Reshaping a nanobody against the carbon storage regulator from Zooshikella

The starting design was a 125-residue nanobody that sat against a group of strands in its target, the carbon storage regulator from Zooshikella, holding on with its CDR2 and CDR3 loops. All the structures and binding outcomes described here were computed, and none was measured in a lab.

Target sequence: MLELIVGVNKSVVIGHDVVITYIGCKLINSRKSFTFHASKNGNFYDLFSVRYGERQALFGVTMFVVRKTKSDIVCWQNATGQISIGFDAPKNIEINREEIYTKKYGKKVA

Starting nanobody sequence: DVQLVESGGGSVQAGGSLRLSCAASGKTFSIETMGWFRQAPGKEREGVAAGYVDFNHFYYADSVKGRFTVSLDNAENTVYLQMNSLKPEDTALYYCAAAKKDLKDPLRVSAMDYWGQGTQVTVSS

Predicted starting complex, target first:
Amino acid sequence: MLELIVGVNKSVVIGHDVVITYIGCKLINSRKSFTFHASKNGNFYDLFSVRYGERQALFGVTMFVVRKTKSDIVCWQNATGQISIGFDAPKNIEINREEIYTKKYGKKVA
Amino acid sequence: DVQLVESGGGSVQAGGSLRLSCAASGKTFSIETMGWFRQAPGKEREGVAAGYVDFNHFYYADSVKGRFTVSLDNAENTVYLQMNSLKPEDTALYYCAAAKKDLKDPLRVSAMDYWGQGTQVTVSS
């Protein structure tokens, strides 16, 4: 399992062609709901939300938001801050923060 | 229902700037996606910049990235498009559009629920 710290409007690259961007969070039924946008090959693919304890399968990996012991993420329309995202992935699938991907391959994700 | 009114269009020399405004009125509490679209003569309408008003998060067409910026006035349900470094190929009728849902593709023309009348932008060489 891989765990990455991701701020609002920051992205994670899955493999070489999938970008997951953390959009923000809202309270839905008094529970925090974290919204993500997925693109593939530069095209919009999906907009989805997860809550703590929920697992999202996409592109051969499983993604979830990790609750930290003391962190209360403030969820409102101009939410800021960072979340911890966990990934369960096969060894053959790279997962990098977007800025690390760019450094590693000398180019931006397609 | 929702009405969208664009303003700020005009003529400008290449390299110049313009700022478009889109004022939303009516049942504006139902709008979750807003943005800008354009149609040049003889071409199909295309997405320019659009996104999620609740999250203040916007996407841009590749042809305008780095040159155009969307901003919101949350209190007024007004969306702005700042257009810098304008090129002749930016000449088009610019439309404001909105949708009642956060769309997975906010730049998709067919997904929009409401449209304005358009405002003309003309960029000369």
């Amino acid at each position: 399992m891989l765990e990455l710290i991701v701020g609002v409007n920051k992205s994670v690259v899955i493999g070489h062609d999938v970008v997951i961007t953390y959009i923000g969070c809202k309270l839905i039924n008094s529970r925090k709901s974290f919204t993500f946008h997925a693109s593939k090959n530069g095209n919009f693919y999906d907009l989805f939300s997860v809550r703590y304890g929920e697992r999202q399968a996409l592109f051969g990996v499983t993604m979830f938001v990790v609750r930290k012991t003391k962190s209360d993420i403030v969820c409102w329309q101009n939410a800021t801050g960072q979340i911890s995202i966990g990934f369960d992935a096969p060894k053959n699938i790279e997962i990098n923060r977007e800025e690390i991907y760019t450094k590693k391959y000398g180019k931006k994700v397609a | 229902d929702v009405q969208l009114v664009e303003s700020g269009g005009g003529s400008v020399q290449a390299g110049g700037s313009l700022r478009l405004s889109c004022a939303a009125s009516g049942k504006t509490f139902s709008i979750e996606t807003m943005g800008w679209f354009r149609q040049a003569p003889g071409k199909e309408r295309e997405g320019v910049a659009a996104g999620y008003v609740d999250f203040n998060h916007f996407y841009y067409a590749d042809s305008v990235k780095g040159r155009f910026t969307v901003s919101l006035d949350n209190a007024e349900n007004t969306v702005y498009l700042q257009m810098n470094s304008l090129k002749p190929e930016d000449t088009a009728l610019y439309y404001c559009a909105a949708a009642k849902k956060d769309l997975k593709d906010p730049l998709r023309v067919s997904a929009m629920d409401y449209w304005g009348q358009g405002t003309q932008v003309t960029v000369s060489s």

Residues are numbered sequentially along each chain, without an antibody numbering scheme. In CDR2, the nanobody's F55 lay across the target's I23, G24, C25, K26 and T35, while its neighbor D54 formed a salt bridge with that same K26. The nanobody's Y52 rested on the target's L47. H57 leaned on the target's N9 and I23 and hydrogen-bonded to N9, and Y59 leaned on the target's H37 and F44 and hydrogen-bonded to H37.

In CDR3, K104 made a backbone hydrogen bond to the target's H37 and lay against its D46, and the nanobody's D105, P106 and L107 gathered around the target's F44. A script chose the substitutions, making each in the working design, meaning the best one found up to that point.

Mutant 1. Introduced into the starting design, K104N produced a large loss in predicted binding. The lysine in CDR3 had lain against the target's D46 and made a backbone hydrogen bond to its H37. Asparagine is shorter and uncharged, but the mutant could not be placed reliably on the target, so there were no new contacts to explain the loss. The lysine stayed.

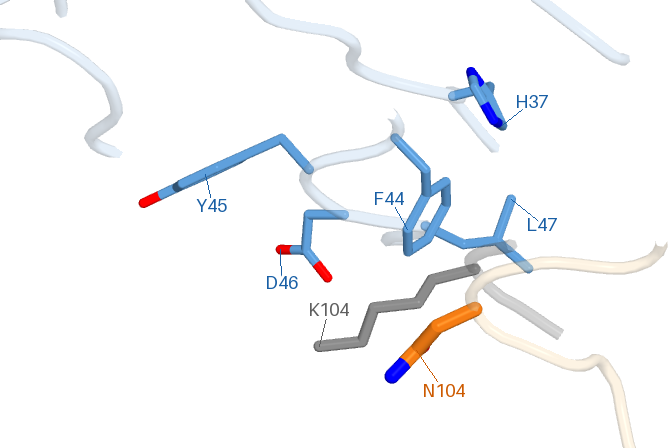
K104N beside the target's H37, F44, Y45, D46 and L47, with the old side chain in gray, the new one in orange and target residues in blue. The close-ups each come from a single predicted structure, whose polar contacts are dashed; the text follows the consensus of the predictions, so the two can differ.

Mutant 2. It seemed from the prediction that L107S was strongly unfavorable to binding. This CDR3 leucine had been part of the cluster around the target's F44, and with serine the model found no dependable arrangement of the two proteins. A small polar side chain is probably a poor cover for a phenyl ring, and the leucine was retained.

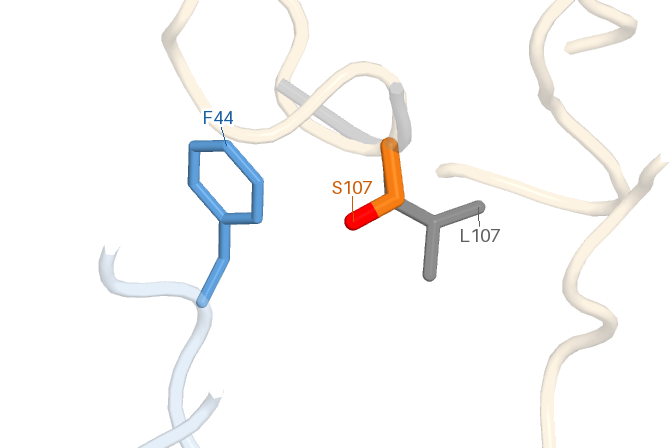
L107S next to the target's F44.

Mutant 3. Against the working design, Y59R likely lost on predicted binding, and by a wide margin. The CDR2 tyrosine had rested on the target's H37 and F44 and hydrogen-bonded to H37, whereas the arginine mutant's position was uncertain. Arginine can donate hydrogen bonds too, but a flexible, charged chain may be no substitute for a ring between these aromatic neighbors. It was discarded.

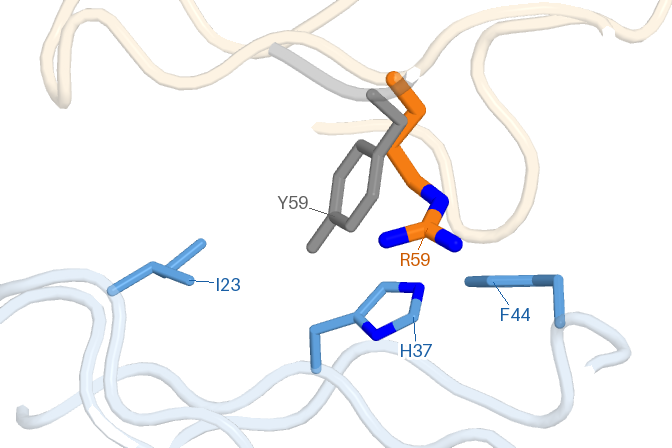
Y59R among the target's I23, H37 and F44.

Mutant 4. With F55W, predicted binding came out much weaker than for the working design. The CDR2 phenylalanine had spanned the target's I23, G24, C25, K26 and T35, and the tryptophan version gave no trustworthy complex. Glycine, having no side chain, lets a ring lie close to a strand, and the larger indole may not have fitted that spot. Phenylalanine stayed.

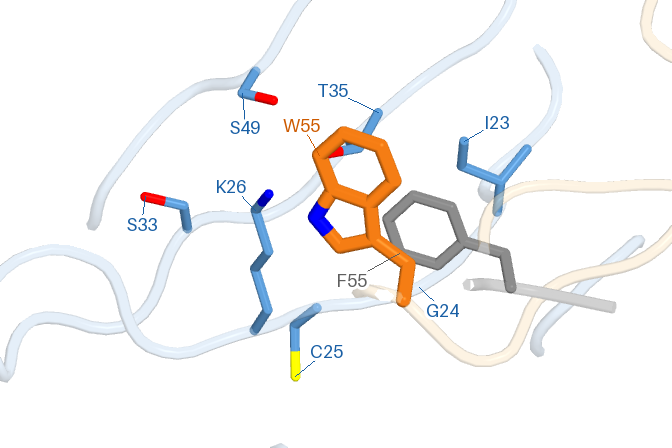
F55W over the target's I23, G24, C25, K26 and T35.

Mutant 5. L103R produced a loss in predicted binding. The leucine, in CDR3, had only grazed the target's L47, yet with arginine the nanobody's placement became unreliable. So slight a contact does not explain the result. The leucine may have helped shape its own loop, and it was left in place.

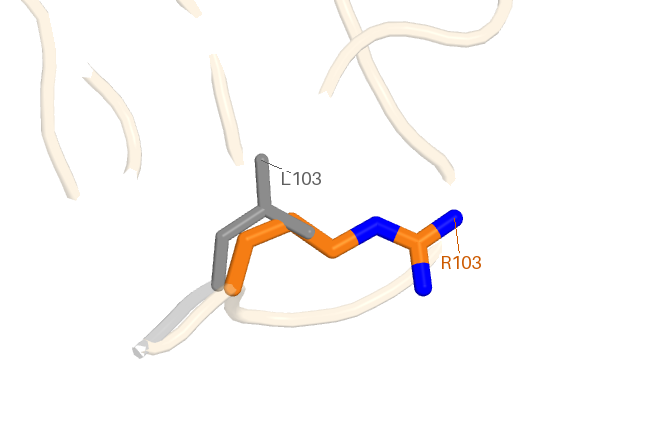
L103R, with no target residue near enough to be drawn.

Mutant 6. D102L appeared favorable to binding in the model. The CDR3 aspartate had been at the fringe of the target's K26 and L47, while the leucine settled properly against L47. Elsewhere, the nanobody's E32 in CDR1 gained a salt bridge with the target's K26. Giving an exposed leucine a hydrophobic partner plausibly helped, though its share cannot be separated from that of the new bridge. This mutant became the working design.

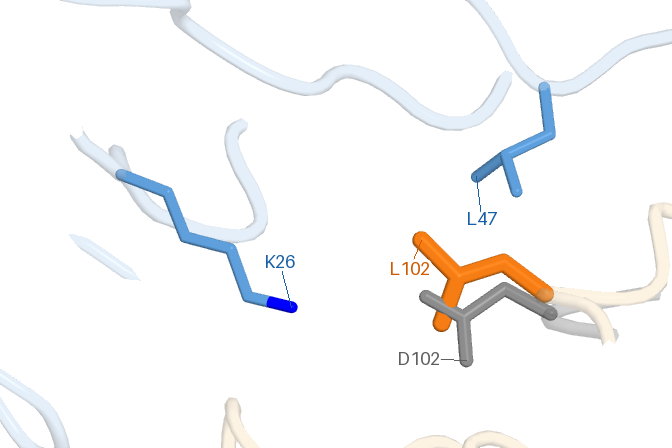
D102L near the target's K26 and L47.

Mutant 7. Against the new working design, N56H likely tied on predicted binding. The CDR2 asparagine had just brushed the target's N78, and the histidine made no lasting contact with the target. The position apparently contributed little with either residue, and the asparagine was kept.

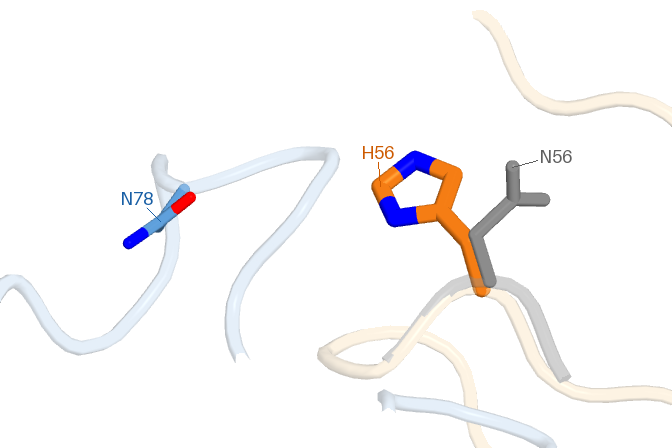
N56H near the target's N78.

Mutant 8. With H57S, computed binding came out far weaker. The CDR2 histidine had hydrogen-bonded to the target's N9 while lying against N9 and I23. Serine still made a hydrogen bond to N9 but no longer covered either residue. This suggested that much of the histidine's value lay in the surface its ring buried, which a hydrogen bond alone could not replace. Histidine remained.

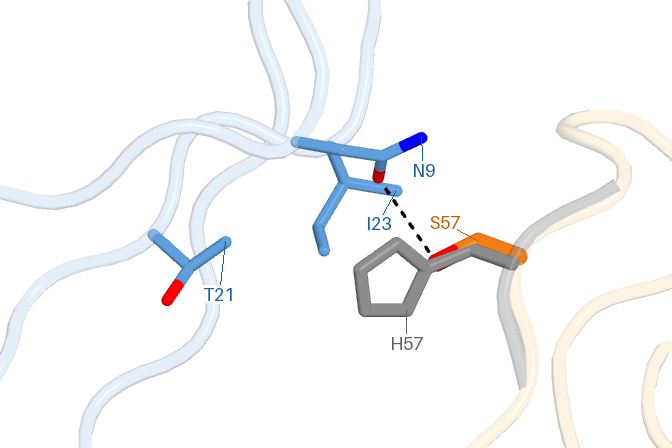
H57S beside the target's N9, T21 and I23.

Mutant 9. Introduced into the working design, Y59F produced no net change in predicted binding. Phenylalanine kept the tyrosine's contact with the target's H37 and F44 but, lacking the hydroxyl, gave up the hydrogen bond to H37. The salt bridge from the nanobody's E32 to the target's K26 also disappeared. The ring thus seemed to matter more than either polar link. With nothing gained, the tyrosine stayed.

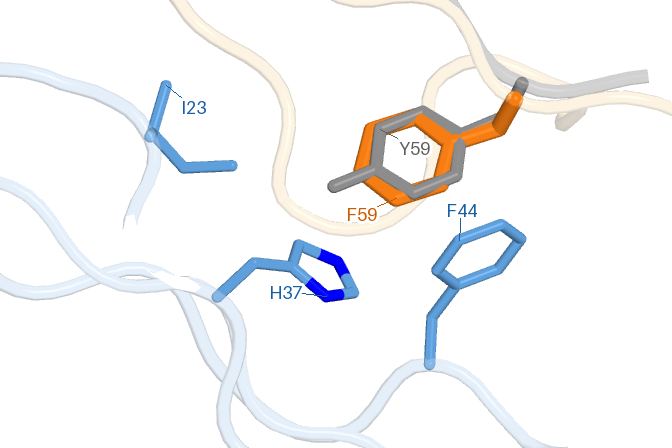
Y59F among the target's I23, H37 and F44.

Mutant 10. The prediction made Y59Q look highly unfavorable to binding. Glutamine could in principle have replaced the tyrosine's hydrogen bond to the target's H37, but it offered no aromatic face to H37 and F44. The modelled complex was too uncertain to read, and the substitution was dropped.

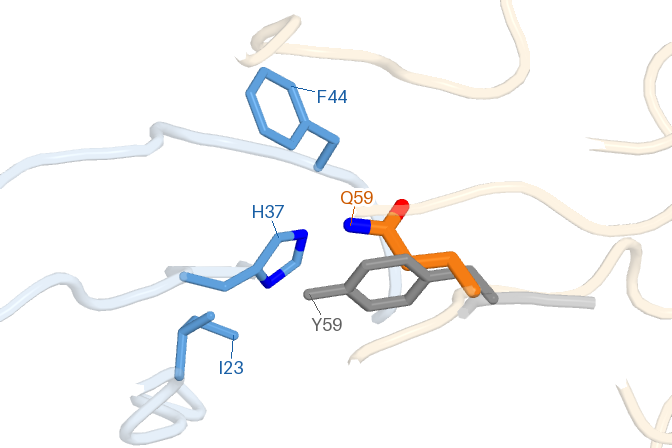
Y59Q with the target's I23, H37 and F44.

Mutant 11. Y59N likely lost heavily to the working design on predicted binding. Asparagine has even less reach than glutamine toward the target's H37 and F44, and again no clear binding arrangement emerged. Arginine, glutamine and asparagine had all fallen far short where phenylalanine held level, which pointed to a need for an aromatic ring. Tyrosine was retained.

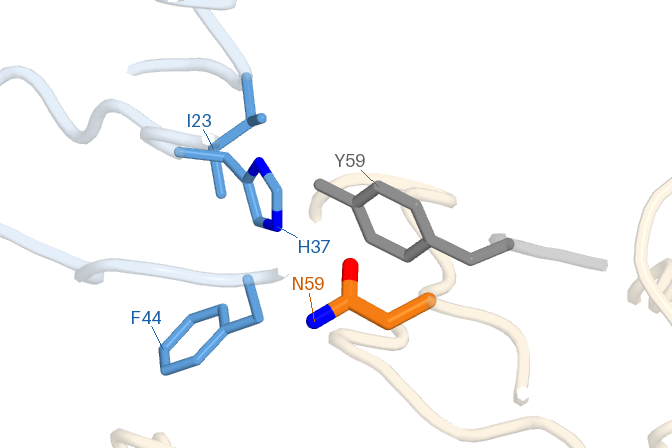
Y59N alongside the target's I23, H37 and F44.

Mutant 12. With D54Y, predicted binding came out stronger than for the working design. The CDR2 aspartate had formed a salt bridge with the target's K26. Tyrosine gave that up, lying instead against K26 and reaching the target's loop residues W76 and Q77, with a hydrogen bond to the backbone of Q77. A lysine's hydrocarbon stem makes a good surface for a ring, and this broader contact probably outweighed an exposed charge pair. The substitution was carried forward alongside D102L.

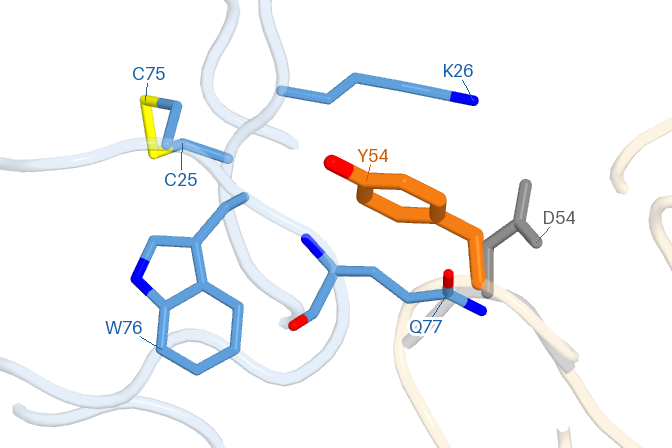
D54Y near the target's C25, K26, W76 and Q77.

Mutant 13. Introduced into a working design that now carried D102L and D54Y, K104N produced a gain in predicted binding. Asparagine preserved the lysine's backbone hydrogen bond to the target's H37 and its contact with D46. It added a further hydrogen bond to H37 and others to the target's backbone at Y45, D46 and L47, and the nanobody's Y52 also gained a hydrogen bond to H37. A short amide, able both to donate and to accept, is well suited to the exposed backbone of a strand. The same substitution had fared very badly in mutant 1, so its benefit apparently depended on one or both of the intervening changes. It joined the working design.

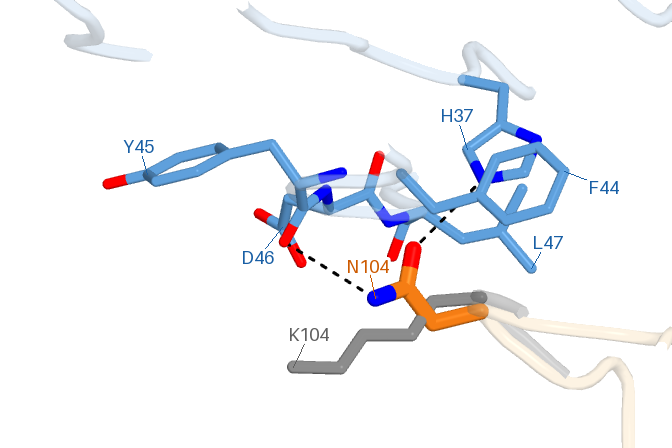
K104N beside the target's H37, F44, Y45, D46 and L47.

Mutant 14. It seemed that Y54H, placed in this working design, was unfavorable to predicted binding. The tyrosine had touched the target's K26, W76 and Q77 and hydrogen-bonded to the backbone of Q77, while histidine held no consistent contact. Its smaller, more polar ring probably could not span the gap from strand to loop, and the tyrosine stayed.

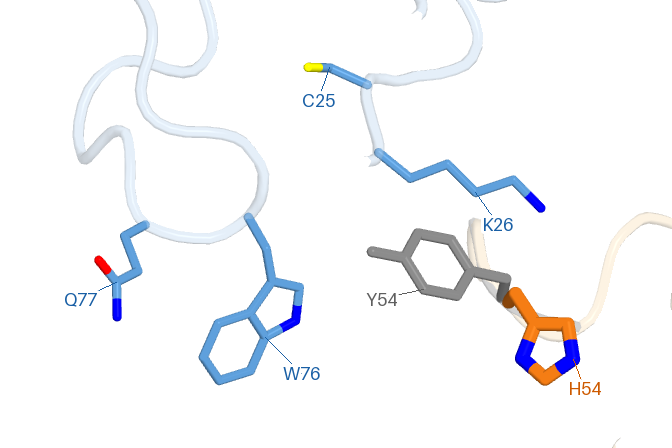
Y54H near the target's C25, K26, W76 and Q77.

Mutant 15. Against the working design, Y54E likely lost by a wide margin on computed binding. Glutamate lay along the target's K26 and formed a salt bridge with it, but the contacts with W76 and Q77 were gone. The nanobody also lost E32's salt bridge to K26, Y52's contact with the target's I23 and a hydrogen bond from N104 to the target's H37. The new acid may simply have displaced E32 as the lysine's partner while surrendering the loop. It was not kept.

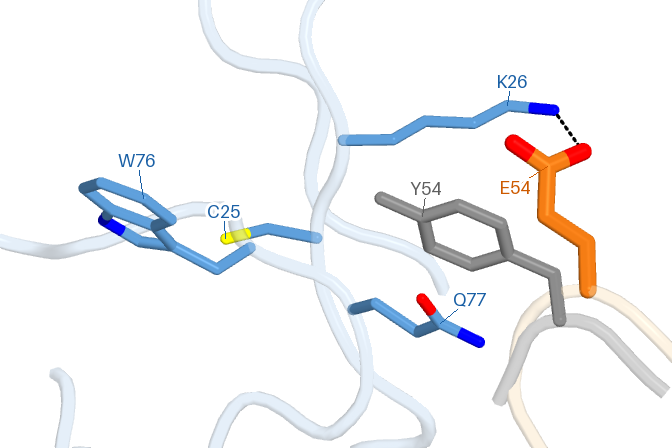
Y54E with the target's C25, K26, W76 and Q77.

Mutant 16. With F55L, predicted binding came out much weaker. Leucine is hydrophobic like phenylalanine, but it is branched and has no flat face to lay across the target's I23 to K26 and T35. The model could not settle where this mutant sat. Since tryptophan had also done badly, the site seemed to select for both size and shape, and phenylalanine remained.

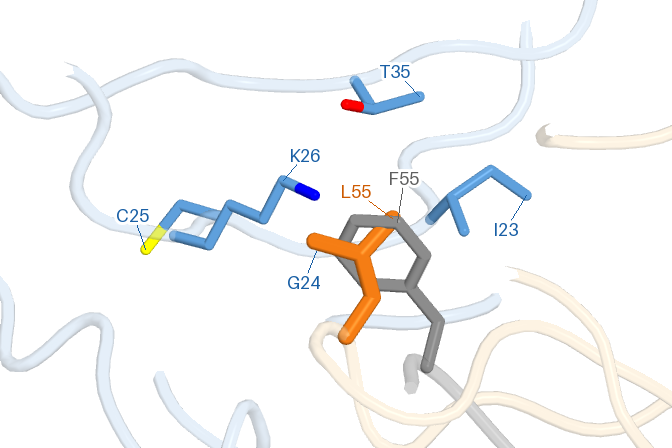
F55L over the target's I23, G24, C25, K26 and T35.

Mutant 17. D105Y produced a large loss in predicted binding. Tyrosine touched the target's F44, as the CDR3 aspartate had, so it won no new partner. Meanwhile the nanobody's Y52 lost its contact with the target's I23 and its hydrogen bond to H37, and N104 lost its backbone hydrogen bond to H37. The bulkier residue may have pushed the loop out of position, and the aspartate was retained.

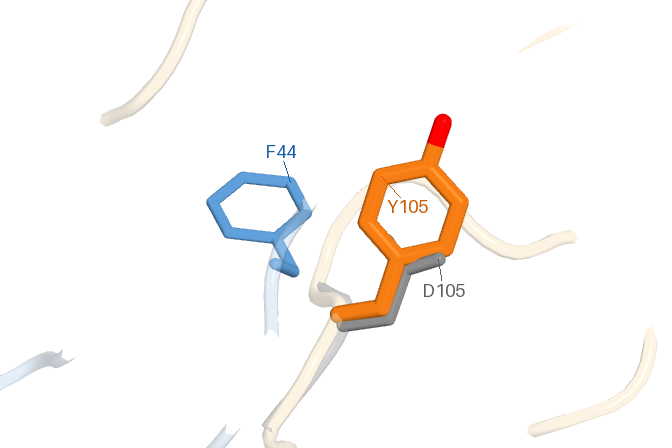
D105Y next to the target's F44.

Mutant 18. In the model, Y54R appeared strongly unfavorable to binding. It removed the ring that had linked the target's K26 to W76 and Q77, and no credible complex was obtained. A positive charge so near the target's K26 may have been repelled, compounding the loss of the ring. The working design kept its tyrosine.

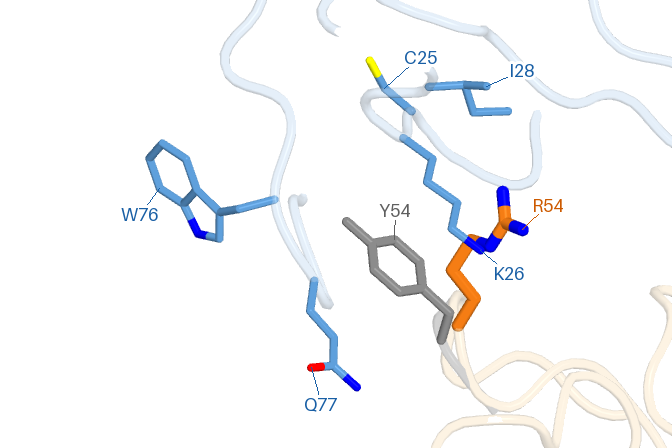
Y54R laid onto the working design's pose, near the target's K26, I28, W76 and Q77.

Mutant 19. D105W likely lost badly to the working design on predicted binding. Tryptophan maintained the aspartate's contact with the target's F44, but the nanobody's Y52, Y59 and N104 each lost a hydrogen bond to the target's H37. As with tyrosine, a large ring here seemed to unsettle the network around H37 for no return. It was discarded.

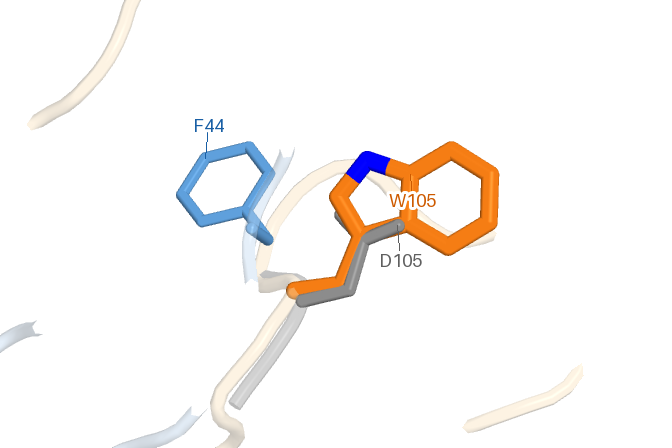
D105W beside the target's F44.

The best design overall was mutant 13, which combined D54Y, D102L and K104N. It was predicted to bind far better than the starting nanobody, and its interface was modelled with confidence.

Final nanobody sequence: DVQLVESGGGSVQAGGSLRLSCAASGKTFSIETMGWFRQAPGKEREGVAAGYVYFNHFYYADSVKGRFTVSLDNAENTVYLQMNSLKPEDTALYYCAAAKKLLNDPLRVSAMDYWGQGTQVTVSS

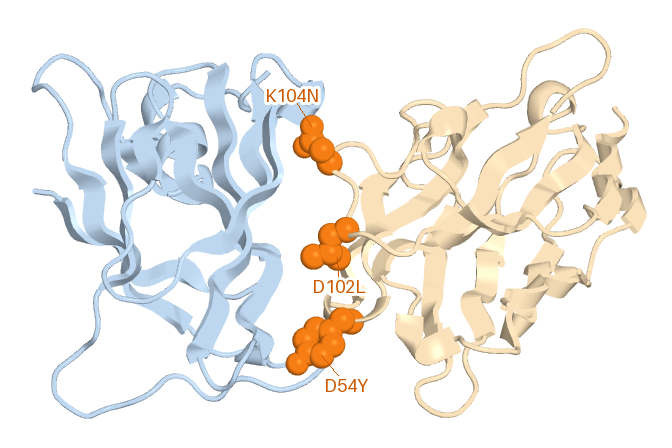
The whole final complex, with the target in pale blue, the nanobody in pale orange and the side chains that differ from the start as orange spheres.

For this target, the predictions favored rings in CDR2, each matched to its own patch. Binder position 55 preferred phenylalanine over the target's I23 to K26 and T35. Position 59 needed an aromatic ring against the target's H37 and F44, with the hydroxyl optional. Position 57 did better with a histidine covering the target's N9 and I23 than with a serine that only hydrogen-bonded. At position 54, tyrosine, reaching from the target's K26 to W76 and Q77, beat every alternative tried. The binder's Y52 also served the final interface, touching the target's I23, H37 and L47, but was never varied.

In CDR3, the predictions favored leucine at 102 against the target's L47 and at 107, which began against its F44, and they preferred to leave the leucine at 103 alone. The binder's D105 and the untested P106 stayed against the target's F44. Asparagine at 104 suited the target's H37 and the backbone from Y45 to L47, but paid off only in the design that already had L102 and Y54.

The changes to avoid, by the same predictions, were charged residues at 54, tryptophan or leucine at 55, polar or charged chains without a ring at 59, serine at 57 or 107, arginine at 103 and large aromatics at 105. On the whole, the models favored close-fitting nonpolar contact and an intact hydrogen-bond network around the target's H37 over charge pairing with its K26.